The target is a methylated-DNA-[protein]-cysteine S-methyltransferase DNA binding domain-containing protein from Micrococcaceae.

Target sequence: MNEAGVQEPIEYGQAVHQLARLIPAGAVLSYGDVAELLGSGGPRQVGKAMALAPGGTPWWRVLRANGSIADPLMPVALEHWNEEKLALPEKKVDMNKFRWNPTPAAWDEIDILRSSLGNPKMSEMDDEL

Starting nanobody, numbered sequentially along the chain: QVQLQESGGGLVQAGGSLRLSCAASGGISPLMYMAWFRQAPGKAREFAAGIVVLTGDTDYEDSVKGRFTISRDNAKNTMYLQMNSLKPEDTAVYYCAALPLNMNDPSHSADDYDYWGKGTQVTVSS

Folding the sequences together gives this model.
Amino acid sequence: MNEAGVQEPIEYGQAVHQLARLIPAGAVLSYGDVAELLGSGGPRQVGKAMALAPGGTPWWRVLRANGSIADPLMPVALEHWNEEKLALPEKKVDMNKFRWNPTPAAWDEIDILRSSLGNPKMSEMDDEL
Amino acid sequence: QVQLQESGGGLVQAGGSLRLSCAASGGISPLMYMAWFRQAPGKAREFAAGIVVLTGDTDYEDSVKGRFTISRDNAKNTMYLQMNSLKPEDTAVYYCAALPLNMNDPSHSADDYDYWGKGTQVTVSS
Repeated sequence: MNEAGVQEPIEYGQAVHQLARLIPAGAVLSYGDVAELLGSGGPRQVGKAMALAPGGTPWWRVLRANGSIADPLMPVALEHWNEEKLALPEKKVDMNKFRWNPTPAAWDEIDILRSSLGNPKMSEMDDEL
Repeated sequence: QVQLQESGGGLVQAGGSLRLSCAASGGISPLMYMAWFRQAPGKAREFAAGIVVLTGDTDYEDSVKGRFTISRDNAKNTMYLQMNSLKPEDTAVYYCAALPLNMNDPSHSADDYDYWGKGTQVTVSS
């Protein structure tokens, strides 16, 4: 918020954390999937933002593209994956099987995040044929 | 962006105790490794103690093991260093530091840490 009381666009990291909170139990995204849904940034920027995720953010649902997570986090991630029926014997998640496909309602919330970052809404991008 | 601020430093006699606090603005992320480093005059910063926020797993430099205890209180967004049986060689500026674990392994090297407090002075008199 600036001195005039006008709301500023949200920071990229806040958008990453808010998108992560939308991922339902039993679904996952890669770091790259998050950037794609937000319309800007890349996997490295998403990873840096997730490192700052506050408590309560489902960090175990945002993974490397191969479905793995960093070793220091693995013991807790495995507990969550098992509870959500995501775990494989190789201590990975099958990204092709469990990648989140947002509902229309979830897409409305994603479009709010995209707009807050200054990116086009998905509906605005579909009109060009 | 996390910002770290230490408090609790001061002057204490040998054999005494101090508790340092490190407040993390924006909250302590479960994905952080948090650590205390210390720097005596004319020396490099050296690792003293560290904690994996998510698991509570701790590590200590040998000279402080058994005397120092690192802990965190996630509800208060604060990390602590309880320092007992203090010795004159513990005199240093103590720094709170943080390192993202989702992109890094825990480390004793100051160069690997992304976030630093301004430091708090601990002076242990004979």

All structures here are predicted, and each outcome reflects a computed score of the modelled interface rather than a measurement.

## Round 1: L31W+D105Y

With L31W+D105Y, the modelled interface deteriorates sharply. In the starting design, the first template, Leu31 of CDR1 rests against the target's Ala51, Trp59 and Leu73, while Asp105 of CDR3 has no consistent partner. The variant cannot be placed reliably on the target, so neither aromatic replacement can be singled out.

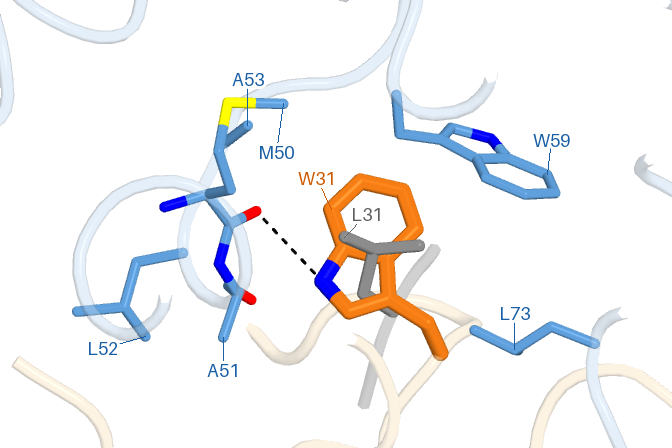
L31W near target Ala51, Trp59 and Leu73, with the old side chain in gray, the new one in orange and target residues in blue. Each close-up shows one of several predicted models, with close polar atoms joined by dashes; the description keeps to bonds found in a majority of the models.

## Round 2: L54Y

L54Y, in CDR2, leaves the score essentially unchanged. Tyrosine covers the same target residues as leucine: Trp59, Leu73 and Val76. This hydrophobic patch apparently accepts a ring without rewarding it, and the template keeps Leu54.

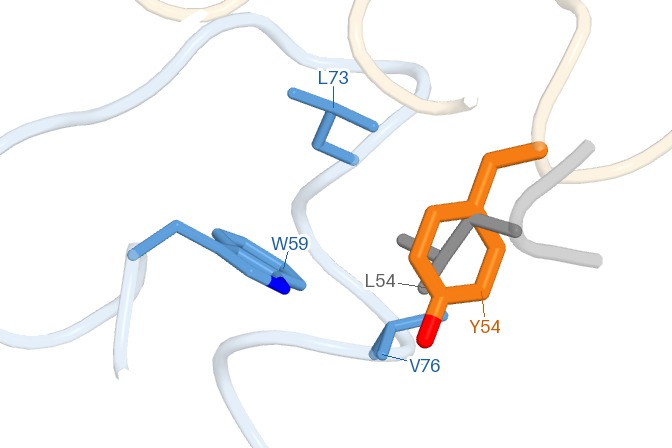
L54Y beside target Trp59, Leu73 and Val76.

## Round 3: M103F+N104D

The CDR3 pair M103F+N104D is predicted to bind more tightly. Met103 touched only target Gly47, whereas Phe103 lies against the target's Tyr31, Pro43 and Arg44. Asn104 had no regular contact, and Asp104 forms a salt bridge with target Arg44. Broader packing and charge pairing may both contribute. This variant becomes the template.

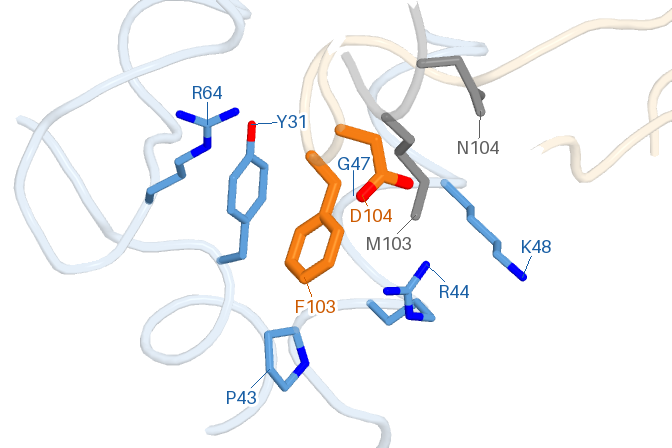
M103F+N104D among target Tyr31, Pro43, Arg44, Gly47, Lys48 and Arg64.

## Round 4: L31W

On its own, L31W is far inferior by the score. Tryptophan retains leucine's target partners, Ala51, Trp59 and Leu73, but binder Leu54 loses target Trp59 and binder Leu101 loses target Leu73. The bulky indole probably displaces its neighbours from the patch they share, and new hydrogen bonds from binder Asn102 do not compensate. Leu31 stays.

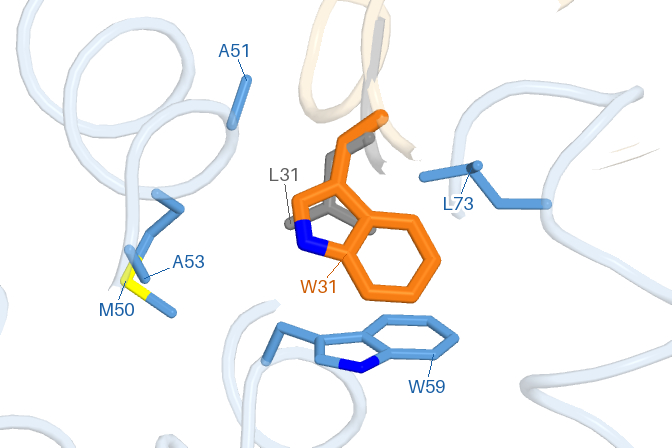
L31W with target Met50, Ala51, Trp59 and Leu73.

## Round 5: P106K

Predicted binding is about the same after P106K. At this CDR3 position, both proline and lysine lean on target Pro72, lysine presumably through its aliphatic stem. The added charge finds no partner, and the template is unchanged.

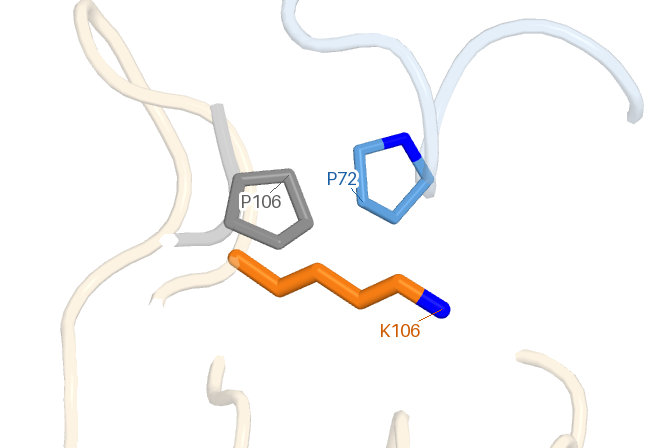
P106K next to target Pro72.

## Round 6: D105N+D114S

D105N+D114S is predicted to destabilize the complex. In the current template, these CDR3 aspartates form salt bridges, Asp105 with target Arg64 and Asp114 with target Lys48. Asn105 hydrogen-bonds to target Asp71 and avoids the like-charge approach to it, but gives up the bridge, while Ser114 only grazes Lys48. The lost charge pairs are the likely cost, in unknown shares. Both aspartates are retained.

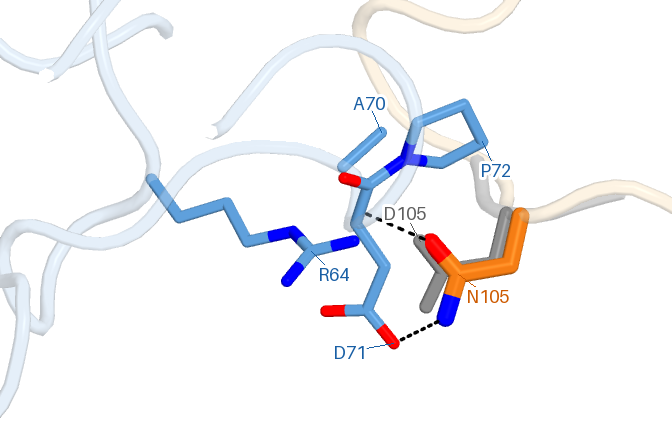
D105N near target Arg64, Ala70, Asp71 and Pro72.

## Round 7: N102M

The modelled interface improves with N102M, in CDR3. Asn102 contacted the target's Tyr31 and Met50. Methionine keeps both, along with the backbone hydrogen bond to Tyr31, and adds target Gly47, Ala51, Trp59 and Ile69. A slender, flexible, nonpolar chain seems to fill this largely hydrophobic pocket better than a short amide. Met102 joins the template.

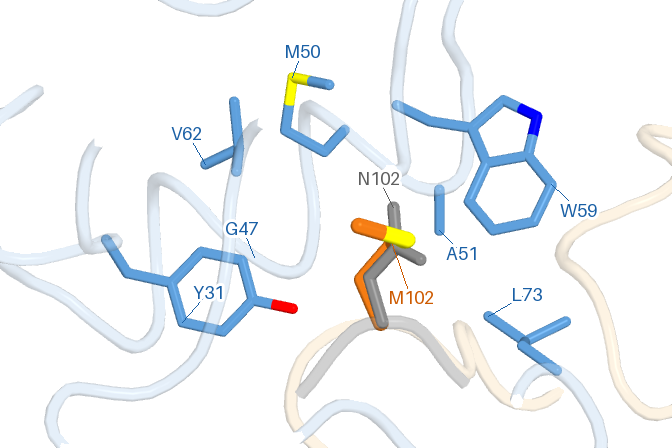
N102M among target Tyr31, Gly47, Met50, Ala51 and Trp59.

## Round 8: M102W

M102W is predicted to bind much more weakly. Tryptophan touches the target's Tyr31, Gly47 and Lys48 but loses Met50, Ala51, Trp59, Ile69 and the backbone hydrogen bond. The salt bridges from binder Asp104 and Asp105 also disappear. The rigid ring system probably cannot enter the pocket and shifts the loop, so methionine remains.

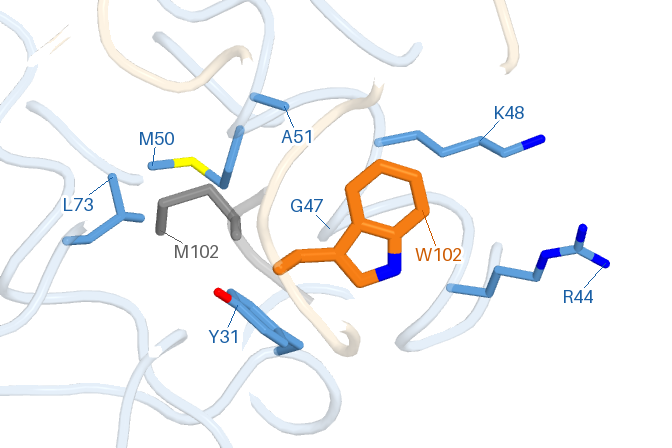
M102W with target Tyr31, Gly47, Lys48, Met50 and Ala51.

## Round 9: P100E+Y115N

The CDR3 variant P100E+Y115N is inferior by the score. Pro100 sat against target Lys48; Glu100 forms a salt bridge with it and also reaches target Ala51 and Leu52. Asn115 drops tyrosine's faint contact with Leu52, and binder Asp114 no longer packs against Lys48. The contacts do not readily explain the decline, though proline may help shape the loop. Neither substitution is kept.

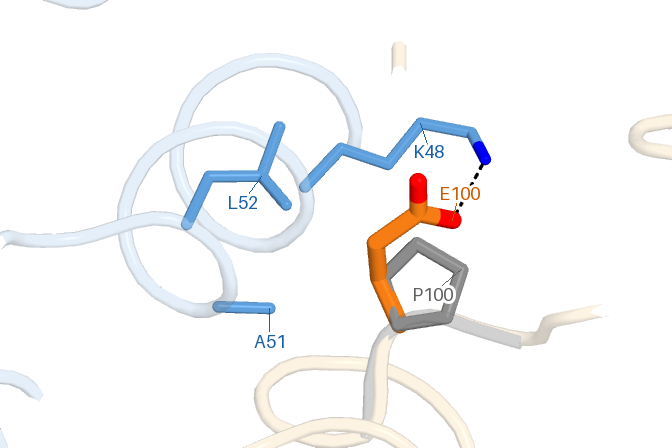
P100E beside target Lys48, Ala51 and Leu52.

## Round 10: L31I+F103L

L31I+F103L is predicted to destabilize the complex considerably. Ile31 keeps leucine's target partners and adds Met50. Leu103 holds target Tyr31 and Arg44 and gains Gly47, but lacks phenylalanine's contact with Pro43 and its backbone hydrogen bond to Arg64. Binder Met102 also loses target Trp59 and Ile69. Either change of shape could be unseating it, and the template stands.

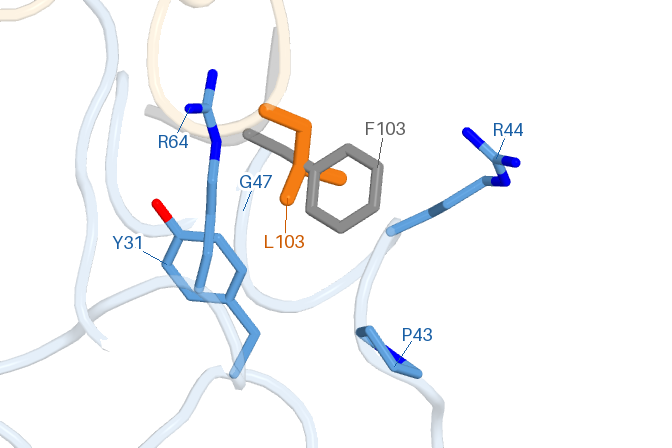
F103L near target Tyr31, Pro43, Arg44, Gly47 and Arg64.

## Round 11: L31D+L54K

Under L31D+L54K, the modelled interface deteriorates severely. Both leucines had covered target Trp59 and Leu73, and with charged residues in their places no dependable binding pose emerges. Burying charge on a nonpolar surface is costly, which is a plausible cause. Both leucines are retained.

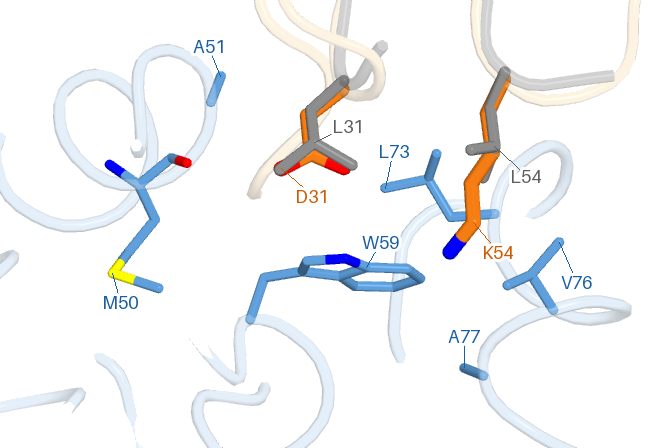
L31D+L54K, laid onto the earlier design's pose, with target Ala51, Trp59, Leu73 and Val76.

## Round 12: P100V+Y115Q

Much weaker binding is predicted for P100V+Y115Q. Val100 touches target Ala51 instead of Lys48, and Gln115 loses tyrosine's marginal contact with target Leu52. Binder Met32 leaves Leu52, while Met102 parts from target Ala51 and Ile69. This suggests a change in how the loops sit, to which either substitution could contribute. The pair is set aside.

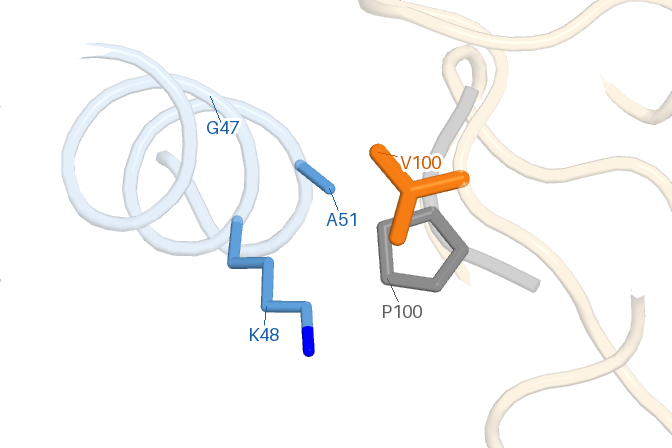
P100V near target Gly47, Lys48 and Ala51.

## Round 13: P30A+L31S

In CDR1, P30A+L31S proves inferior by the score. Position 30 only brushes target Leu73 as either proline or alanine. Ser31 keeps target Ala51 but loses Trp59 and Leu73, and binder Leu54 also loses Trp59. A small polar residue likely leaves the patch underfilled, although a cost from removing proline cannot be excluded. The template is unchanged.

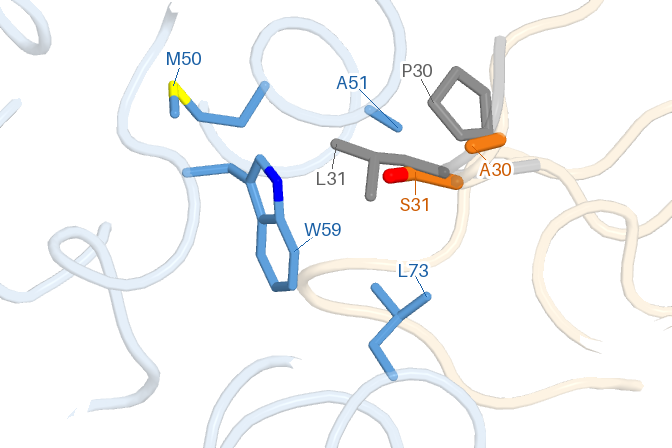
P30A+L31S with target Met50, Ala51, Trp59 and Leu73.

## Round 14: D105E+P106I

D105E+P106I is predicted to stabilize the complex. Glu105 preserves aspartate's salt bridge to target Arg64, its contact with Ala70 and its hydrogen bond to the Asp71 backbone, and now also packs against Asp71 despite their like charges. Ile106 replaces proline on target Pro72. Elsewhere, binder Met102 reaches target Leu73 and binder Asp104 pairs with target Lys48. The longer acid, the loss of proline's constraint, or both may let CDR3 settle more closely. Both substitutions enter the template.

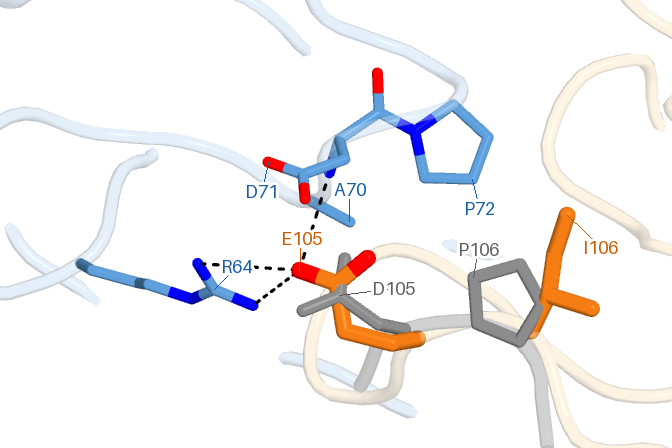
D105E+P106I beside target Arg64, Ala70, Asp71 and Pro72.

## Round 15: L54Y+E105I

L54Y+E105I is greatly inferior by the score. The variant has no trustworthy pose, so its contacts cannot be read. Since L54Y alone was neutral in an earlier template, suspicion falls on Ile105, which can neither pair with target Arg64 nor hydrogen-bond through its side chain to the Asp71 backbone. Neither substitution is carried forward.

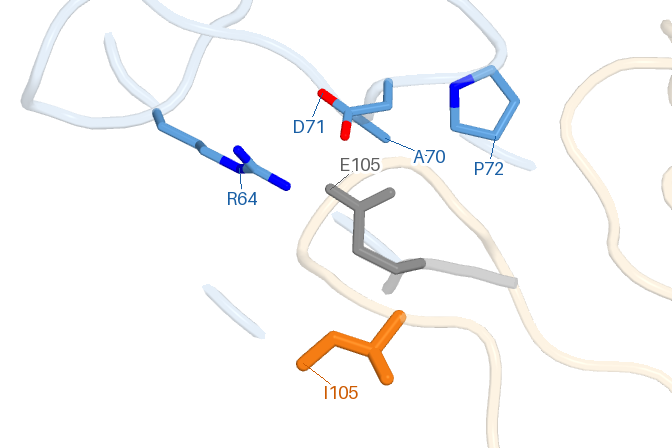
E105I with target Arg64, Ala70, Asp71 and Pro72.

## Round 16: L54R

With L54R, the complex is predicted to be strongly destabilized. Of leucine's three target partners, arginine keeps only Val76, abandoning Trp59 and Leu73. Leucine and tyrosine can both cover this nonpolar patch, whereas a charged guanidinium probably prefers solvent. Leu54 remains.

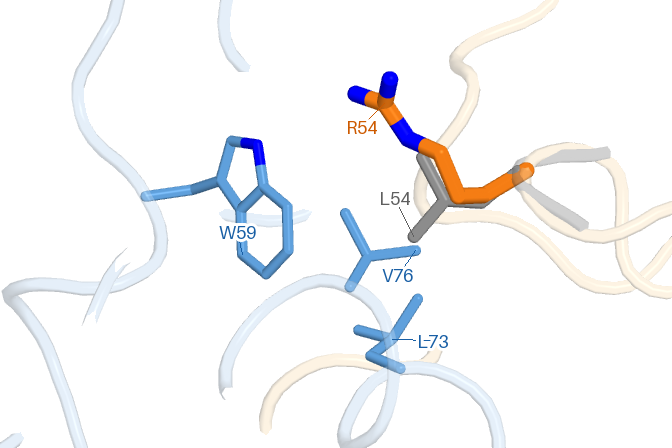
L54R near target Trp59, Leu73 and Val76.

## Round 17: P100Y

The modelled interface deteriorates markedly with P100Y. Tyrosine adds target Ala51 and Leu52 to proline's contact with Lys48, but binder Met102 loses the target's Trp59, Ile69 and Leu73. As with the glutamate and valine variants, contacts elsewhere in CDR3 suffer, suggesting that proline holds the loop in a useful shape. The template keeps Pro100.

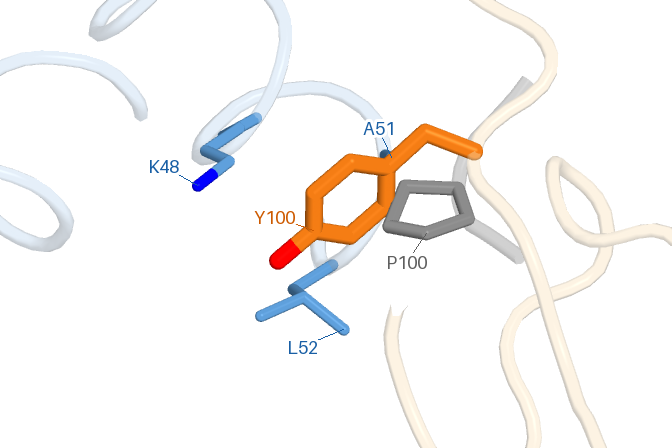
P100Y beside target Lys48, Ala51 and Leu52.

## The resulting design

The best design is the template from round 14, carrying N102M+M103F+N104D+D105E+P106I. Its interface is modelled with confidence, and it is predicted to bind much more tightly than the starting nanobody.

Final sequence: QVQLQESGGGLVQAGGSLRLSCAASGGISPLMYMAWFRQAPGKAREFAAGIVVLTGDTDYEDSVKGRFTISRDNAKNTMYLQMNSLKPEDTAVYYCAALPLMFDEISHSADDYDYWGKGTQVTVSS

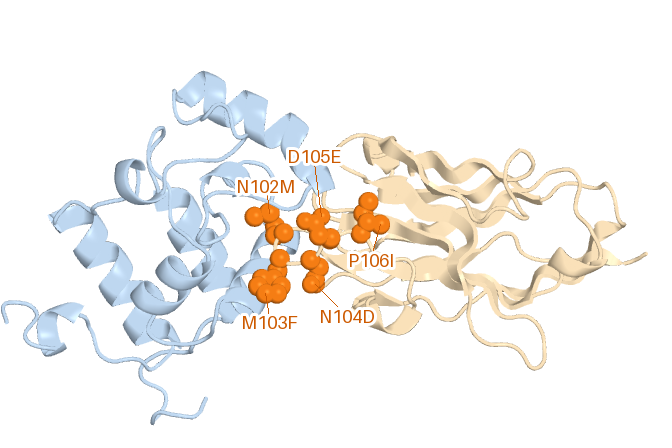
The whole final complex, with the target in pale blue, the binder in pale orange and the side chains that differ from the start as orange spheres.

## What the predictions favor

The predictions favor nonpolar side chains of the right size over the target's Ala51, Trp59, Leu73 and Val76. Binder position 31 does best with leucine: tryptophan is costly by itself, and every pair containing isoleucine, serine or aspartate there also falls behind. Position 54 accepts leucine or tyrosine, but charge is disfavored.

In CDR3, the clearest single gain is methionine at 102, extending among the target's Tyr31, Met50, Trp59 and Ile69, where asparagine covers less and tryptophan appears too bulky. Phenylalanine is the preferred residue at 103, against target Tyr31, Pro43 and Arg44, though it was only tested alongside other changes. Position 106, on target Pro72, seems more permissive.

Around this core, the models favor acidic residues facing the target's basic ones: binder Asp104 and Asp114 with Lys48, and Glu105 with Arg64. Pro100 is best retained, since even replacements that touch more of the target come with poorer outcomes. The changes to avoid are charge on the hydrophobic patch, removal of the paired acids, and bulk that pulls Met102 or its neighbours off the target.